The target is dynein light chain from Plagiorchiida.

Target sequence: MTDKQASVKSTDMPQEMQTEVIDIAKQAVKATQSDGDIASKIKAALDEKFGETWHITVGSSFGSKVSHNEGHFIFFYLGTKAIQAYRFG

Starting nanobody (VHH) binder, numbered sequentially rather than by an antibody scheme: QVQLVESGGGLVRPGGSLRLSCAASGSISSIYSMGWYRQAPGKQRELVARIYIKGSTRYADSVKGRFTISRDNAKNAVYLQMNSLKPEDTAVYYCNALDVGYPAREYWGQGTQVTVSS

Folding the sequences together gives this model.
């Protein structure tokens, strides 16, 4: 089993928070292959650890623009999967 | 505004012990974790130990079994007990706190020098 390396493309998260979010994402990708299920697992974990309300998008290629709470945005790749996570609301 | 203040650094001989303290002042409403990093001259800063709000801990391999991180919730303080010190532990040690509230921020102390030398 090959552990995928994260490639952070955009974030305003503190470094340690990025590490925690990326680890959660790695576990979610290992647990399931469906993009929707991956997003659901990440959201549940982030809501629990950091408080509601998180919004997660998982796919291979997408454009996106969102408003988010300061310090609560990250966009990164795990292999070919693009993952955007942010907190708003 | 949060301020982190380290203390307890100094000069110690190999095999000795030091206890670092870090106190957070100001309002920290959503601390997720606190920890210690160190940086030796000419080297990158590295994690030494971290303690999370739920009590779990993480250590660098190079310090496992020798260093112990602990937290005093009543005092909003974190401590690093450093035993069996080696010259390789010589560095400036920095306290860090991760606040995951609004906004999310990392806070750093000014650093305290630890020197392990004959």
């Amino acid at each position: 089993m090959t552990d995928k390396q994260a490639s952070v493309k955009s974030t305003d998260m503190p470094q340690e928070m990025q590490t925690e979010v990326i680890d959660i994402a790695k576990q979610a990708v290992k647990a399931t292959q469906s993009d929707g299920d991956i997003a659901s697992k990440i959201k549940a974990a982030l809501d629990e650890k950091f408080g509601e309300t998180w919004h997660i998008t998982v796919g291979s290629s997408f454009g996106s623009k969102v408003s988010h709470n300061e310090g609560h945005f990250i966009f990164f790749y795990l292999g070919t999967k693009a993952i955007q996570a942010y907190r708003f609301g | 505004q949060v301020q982190l203040v380290e203390s307890g650094g100094g000069l110690v001989r190999p095999g000795g012990s030091l206890r670092l303290s870090c106190a957070a002042s100001g309002s920290i409403s959503s601390i997720y974790s606190m920890g210690w990093y160190r940086q030796a001259p000419g080297k990158q800063r590295e994690l030494v130990a971290r303690i999370y709000i739920k009590g779990s801990t993480r250590y660098a391999d190079s310090v496992k079994g020798r260093f112990t991180i602990s937290r005093d919730n009543a005092k909003n303080a974190v401590y690093l007990q450093m035993n069996s010190l080696k010259p390789e532990d010589t560095a400036v040690y920095y306290c860090n706190a991760l606040d995951v509230g609004y906004p999310a921020r990392e806070y750093w102390g000014q650093g305290t020098q630890v020197t392990v030398s004959s």

All structures and binding changes described here are computational predictions, not laboratory measurements.

## Candidate 1

Per the model, binding after K54Y moves neither up nor down from the starting design. In the binder's CDR2, Lys54 only grazes target Glu48, whereas tyrosine hydrogen-bonds to that residue's backbone. The added bond brings no evident benefit, and the starting design remains the parent.

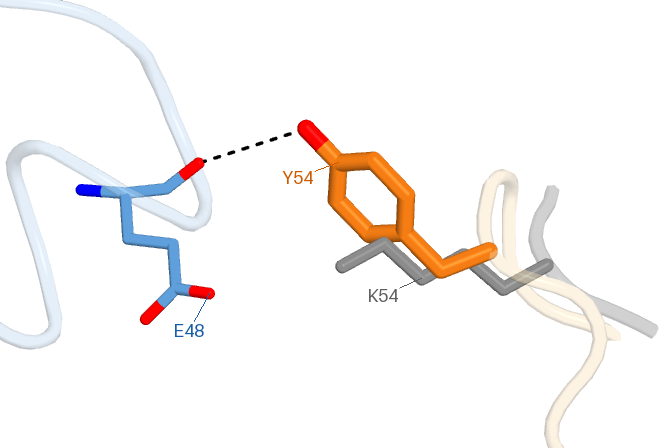
K54Y beside target Glu48, with the old side chain in gray, the new one in orange and target residues in blue. Here and below, any dashes link polar atoms that lie close in one sampled model; only those that persist from model to model count as bonds in the text.

## Candidate 2

If Y32F is applied, binding is expected to stay about flat. Binder Tyr32, in CDR1, hydrogen-bonds to target Glu20 and Lys49 and rests against Glu20 and Phe50. Phenylalanine gives up those bonds but touches all three residues, while binder Tyr102 gains contacts with target Asn69 and His72. The hydroxyl appears dispensable, but the parent is kept.

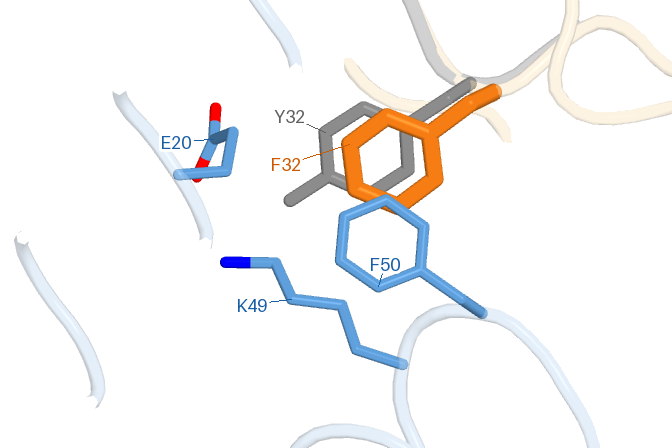
Y32F with target Glu20, Lys49 and Phe50.

## Candidate 3

The model estimates that G101Y diminishes binding. Binder Gly101, in CDR3, lies at the fringe of target His72, and with tyrosine there the binder cannot be placed reliably. The loop may need glycine's small size or backbone freedom. The edit is dropped.

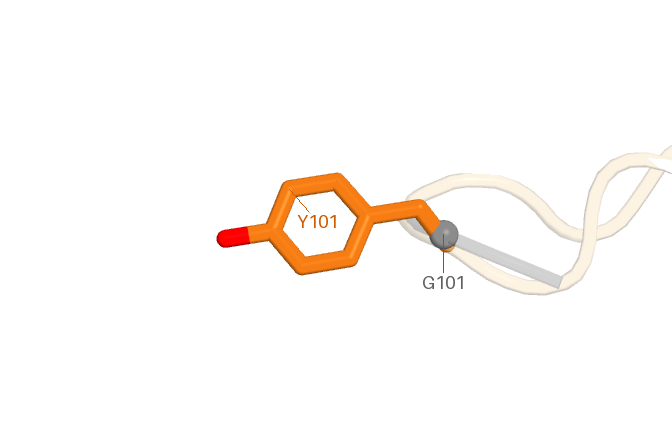
Y replacing G at binder position 101 (G101Y), with no target residue near enough to draw.

## Candidate 4

Predicted binding after Y102F moves upward. In the binder's CDR3, Tyr102 leans on target Asn69, whereas phenylalanine also reaches His72 and Arg87. The backbone of binder Val100 gains a hydrogen bond to target Arg87. Without its hydroxyl, the ring probably settles more fully against this loop and strand. This candidate becomes the parent.

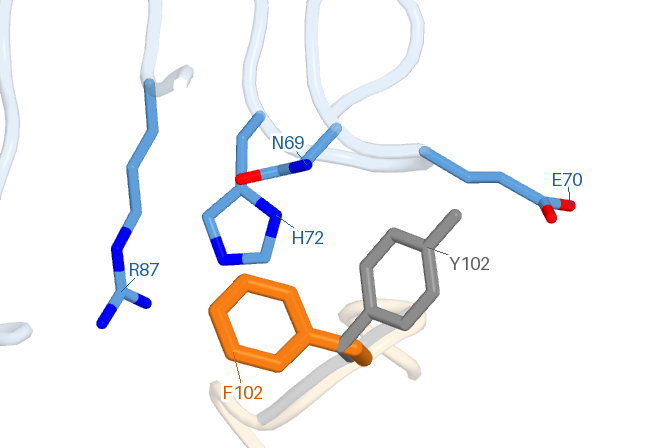
Y102F with target Asn69, Glu70, His72 and Arg87.

## Candidate 5

With I28T applied, binding is predicted to go up. Neither isoleucine nor the smaller, more polar threonine at this binder CDR1 position touches the target consistently, so the contacts do not explain the gain. The parent now carries Y102F+I28T.

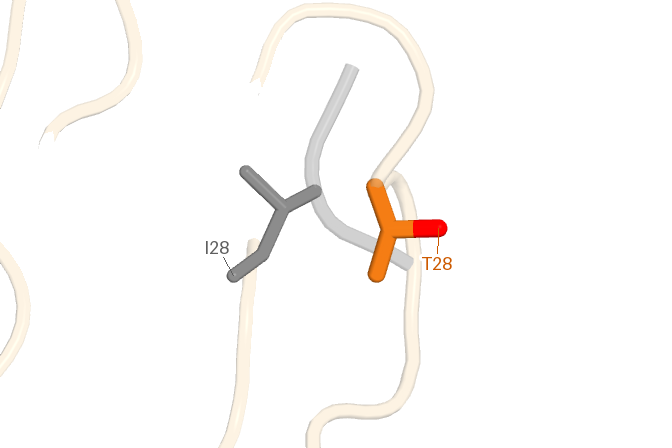
I28T, with no target residue near enough to draw.

## Candidate 6

The model estimates that Y52F leaves binding essentially unchanged. Binder Tyr52, in CDR2, lies against target Glu20 and hydrogen-bonds to it. Phenylalanine retains only the packing, while binder Arg58 forms a salt bridge with Glu20 that may offset the lost bond. The parent stands.

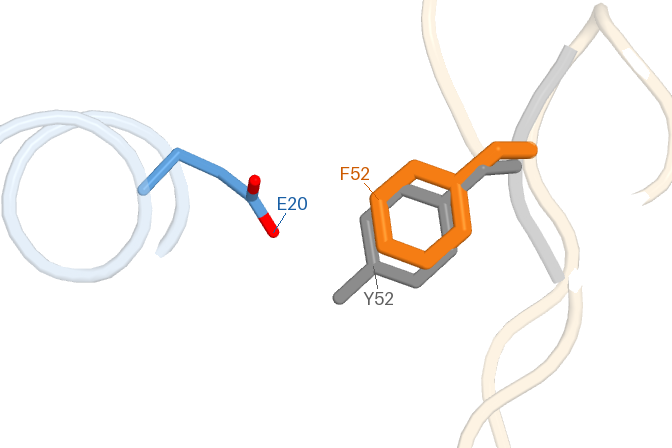
Y52F with target Glu20.

## Candidate 7

Per the model, binding after L98F moves sharply downward. Binder Leu98, in CDR3, nestles against target Pro14, Glu16 and Met17, at the start of a helix. Phenylalanine yields no dependable binding arrangement, suggesting that its larger, rigid ring does not fit this site. Leucine is retained.

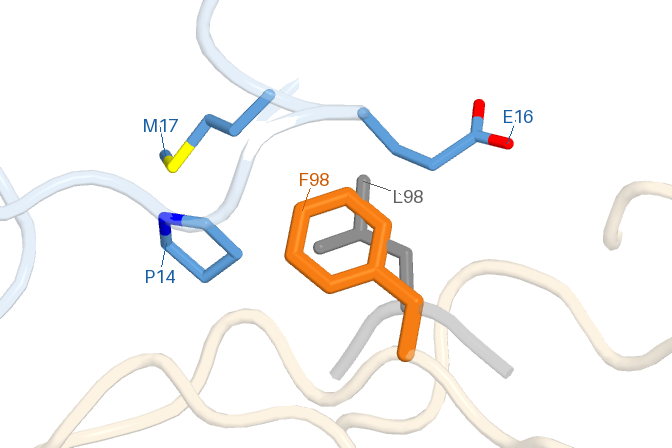
L98F with target Pro14, Glu16 and Met17.

## Candidate 8

If N96D is applied, predicted binding stays roughly level. Asparagine and aspartate at this binder CDR3 position both merely brush target Glu16, which may be why the added negative charge matters little. Binder Glu106 loses its hydrogen bond to the backbone of target Gln15, without an evident cost. The edit is not kept.

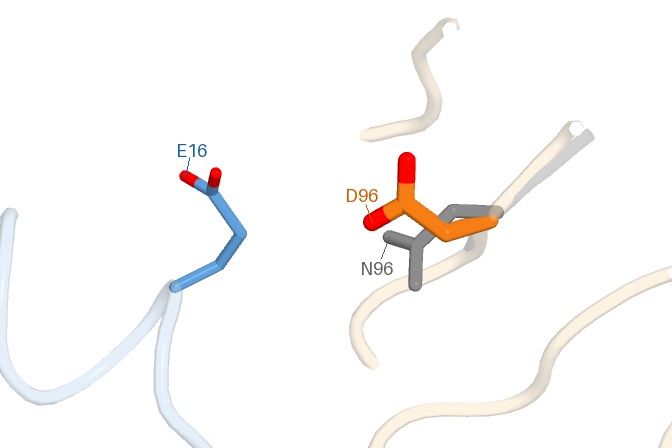
N96D with target Glu16.

## Candidate 9

The model estimates that P103T weakens binding. Threonine keeps the contact that binder Pro103, in CDR3, makes with target Glu70. However, binder Phe102 leaves target His72, and binder framework residue Tyr37 loses its hold on target Glu16, although binder Tyr52 gains a hydrogen bond there. Proline's ring may be needed to fix the loop's shape, and it stays.

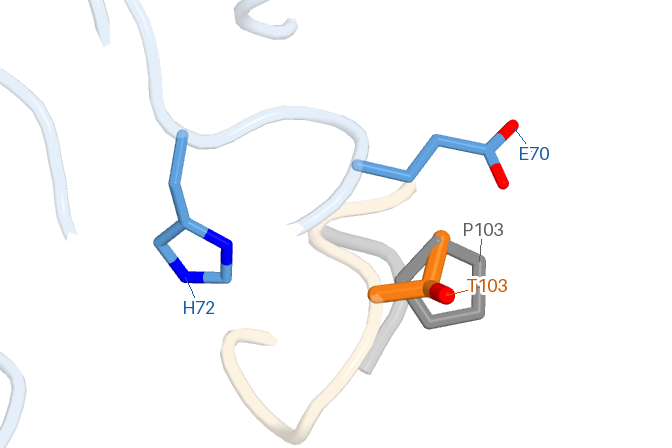
P103T with target Glu70 and His72.

## Candidate 10

Modelled binding after G101T falls far below that of the parent. Glycine's marginal contact with target His72 gives way, as with tyrosine, to an uncertain placement of the binder. Since even a modest side chain is poorly tolerated, the loop plausibly takes a turn that only glycine adopts easily. The edit is discarded.

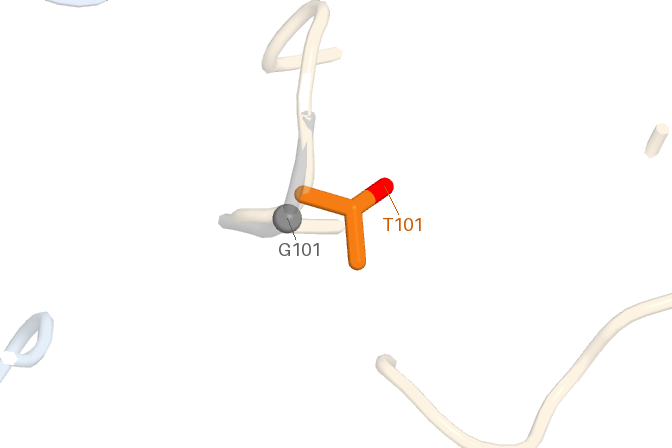
G101T, with no target residue near enough to draw.

## Candidate 11

If V100M is applied, binding is expected to drop steeply. Methionine preserves the nonpolar contacts of binder Val100 with target Met17 and Phe50, but the backbone hydrogen bond to target Arg87 disappears. Binder Tyr37 also loses packing with target Glu16, and binder Lys54 a salt bridge with target Glu48. The longer side chain may push CDR3 out of position, and valine is retained.

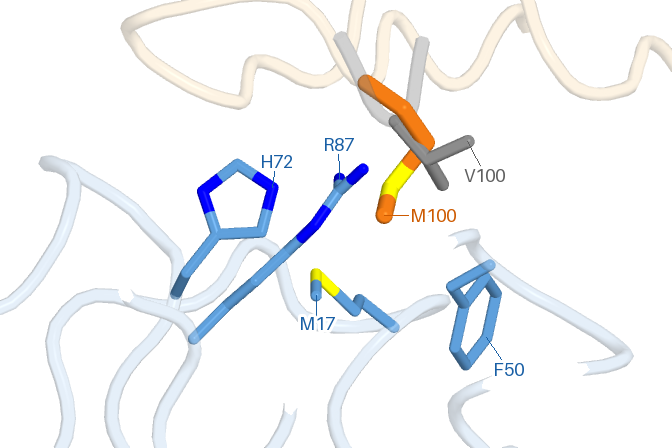
V100M with target Met17, Phe50, His72 and Arg87.

## Candidate 12

The model estimates that P103N greatly diminishes binding. Asparagine still touches target Glu70, but binder Phe102 no longer lies against target His72 or Arg87. A new backbone hydrogen bond from Phe102 to His72 and a salt bridge from binder Arg105 to Glu70 do not make up the difference. Removing proline again seems to unseat the neighboring ring, and the parent is unchanged.

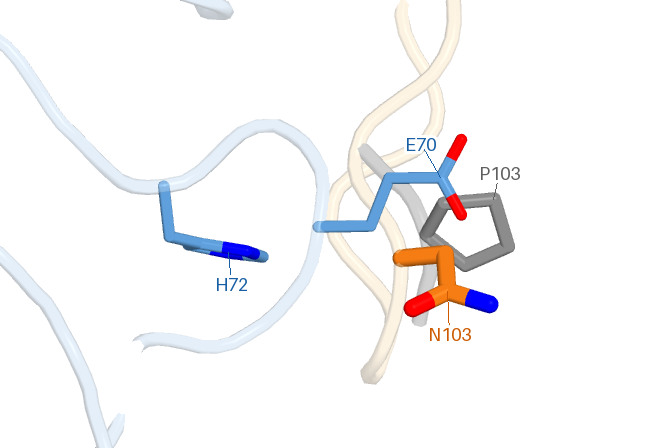
P103N with target Glu70 and His72.

## Candidate 13

Per the model, binding after P103A moves downward. Alanine keeps the contact with target Glu70, and CDR3 gains others, including the salt bridge from binder Arg105. Yet binder Phe102 once more parts from target His72, and CDR2 loses contacts with target Glu20 and Glu48. Polar and nonpolar replacements both disturb Phe102, which points to proline's backbone constraint as the useful feature. The edit is dropped.

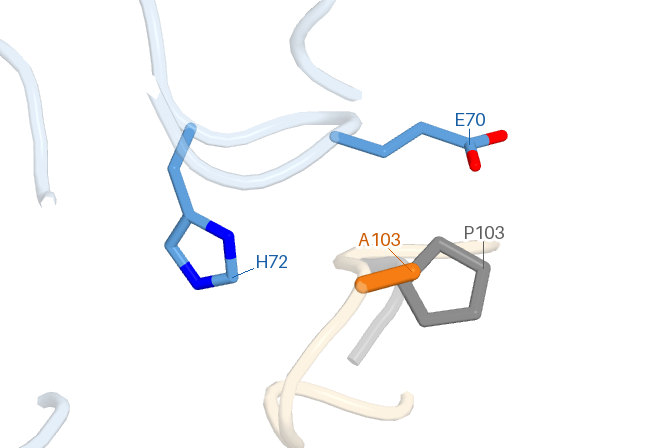
P103A with target Glu70 and His72.

## Candidate 14

With L98S applied, binding is predicted to go down substantially. Small, polar serine replaces the binder leucine that covers target Pro14, Glu16 and Met17, and the model finds no reliable placement for the binder. Together with the phenylalanine result, this suggests a site that needs nonpolar bulk within narrow limits. Leucine stays.

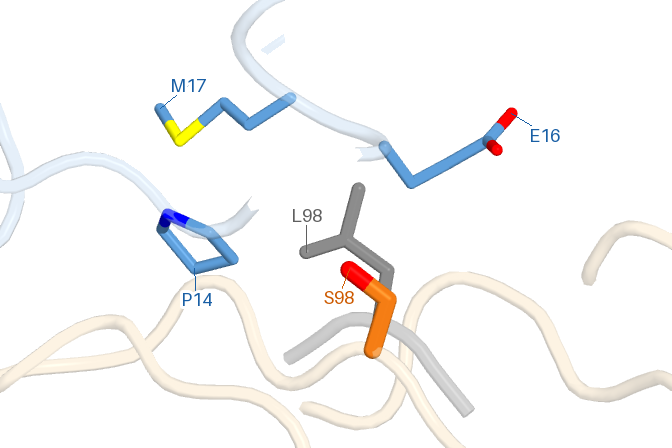
L98S with target Pro14, Glu16 and Met17.

## Candidate 15

The model estimates that L98I reduces binding. Isoleucine touches target Glu16 but not Pro14 or Met17. Binder Arg50 also loses its salt bridge with Glu16, and binder Glu106 its contacts with target Gln15 and Glu16. Isoleucine matches leucine in size but branches nearer the backbone, so shape apparently matters as well. The parent is kept.

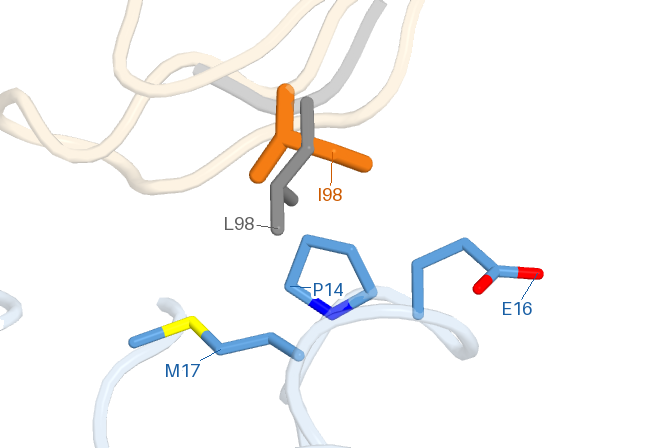
L98I with target Pro14, Glu16 and Met17.

## Candidate 16

Predicted binding after F102L moves downward. Binder Phe102 spans target Asn69, His72 and Arg87, whereas leucine reaches only Asn69. The backbone bond from binder Val100 to Arg87 and the contact of binder Ala104 with His72 are also lost. A flat, unsubstituted ring seems to suit this surface better than leucine or tyrosine, and phenylalanine is retained.

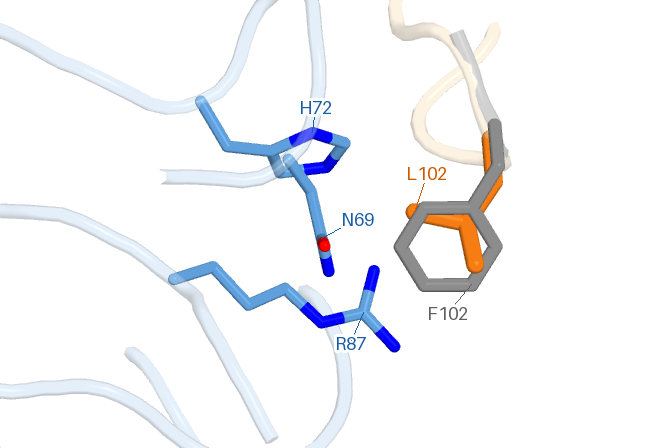
F102L with target Asn69, His72 and Arg87.

## Candidate 17

If R58K is applied, binding is expected to stay about flat. In the parent, binder Arg58 of CDR2 only skims target Thr19 and Asp23. Lysine preserves the charge but makes no lasting contact, so there is probably little to lose. The edit is not carried forward.

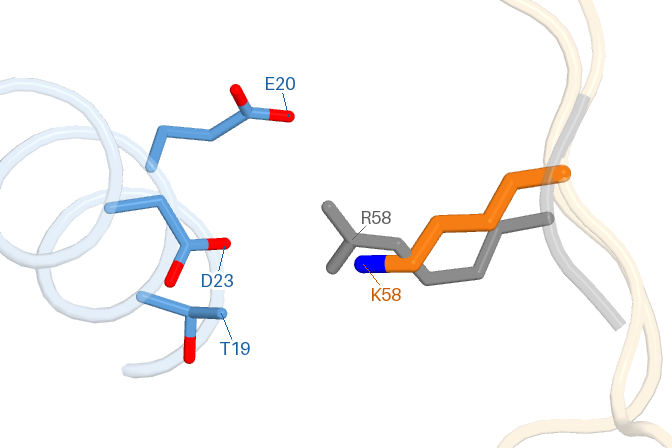
R58K with target Thr19, Glu20 and Asp23.

## Candidate 18

The model estimates that Y52R boosts binding. The hydrogen bond and packing of binder Tyr52 with target Glu20 give way to a salt bridge. Binder Glu106 gains a hydrogen bond to the backbone of target Glu16, while binder Tyr37 loses packing with that residue. Since phenylalanine makes little difference here, charge pairing is the likely benefit, apparently outweighing arginine's closeness to the similarly charged target Lys49. The edit is kept.

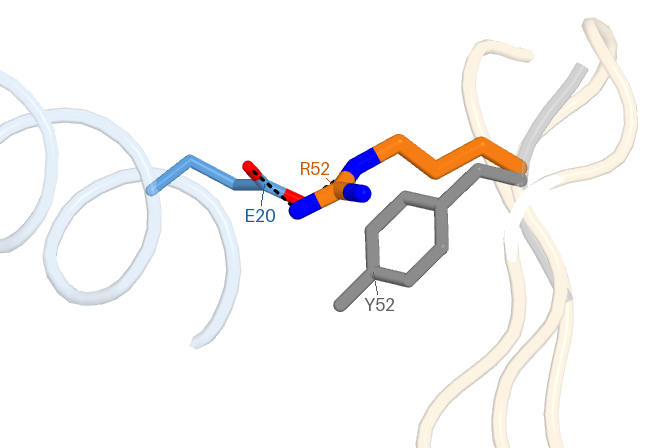
Y52R with target Glu20.

## Resulting design

The best design carries I28T+Y52R+Y102F. It is predicted to bind far better than the starting design, and its interface is modelled with confidence.

Final sequence: QVQLVESGGGLVRPGGSLRLSCAASGSTSSIYSMGWYRQAPGKQRELVARIRIKGSTRYADSVKGRFTISRDNAKNAVYLQMNSLKPEDTAVYYCNALDVGFPAREYWGQGTQVTVSS

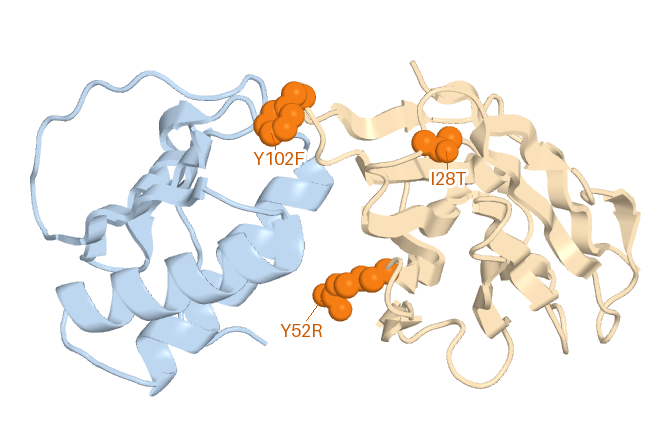
The final complex, with the target in pale blue, the binder in pale orange and side chains that differ from the start as orange spheres.

## What the predictions favor

The predictions favor a closely fitted CDR3. In the binder, Leu98 covers target Pro14, Glu16 and Met17, Val100 meets target Met17 and Phe50, and Phe102 lies across target Asn69, His72 and Arg87. Binder Gly101 and Pro103 appear to shape the loop, which forms backbone hydrogen bonds with target Glu70, His72 and Arg87.

The acidic face of the target helix favors positive partners: binder Arg52 pairs with Glu20, and binder Arg50 and Arg58 with Glu16, which also hydrogen-bonds to binder Tyr37. At binder position 32, either tyrosine or phenylalanine serves against target Glu20, Lys49 and Phe50. Threonine is preferred to isoleucine at binder position 28 for no visible reason, and the edits tried at 54, 58 and 96 matter little.

In the binder, the predictions argue against changing the size or branching of Leu98, lengthening Val100, adding a side chain at Gly101, trading Phe102 for leucine or tyrosine, and replacing Pro103, even when new polar contacts appear in exchange.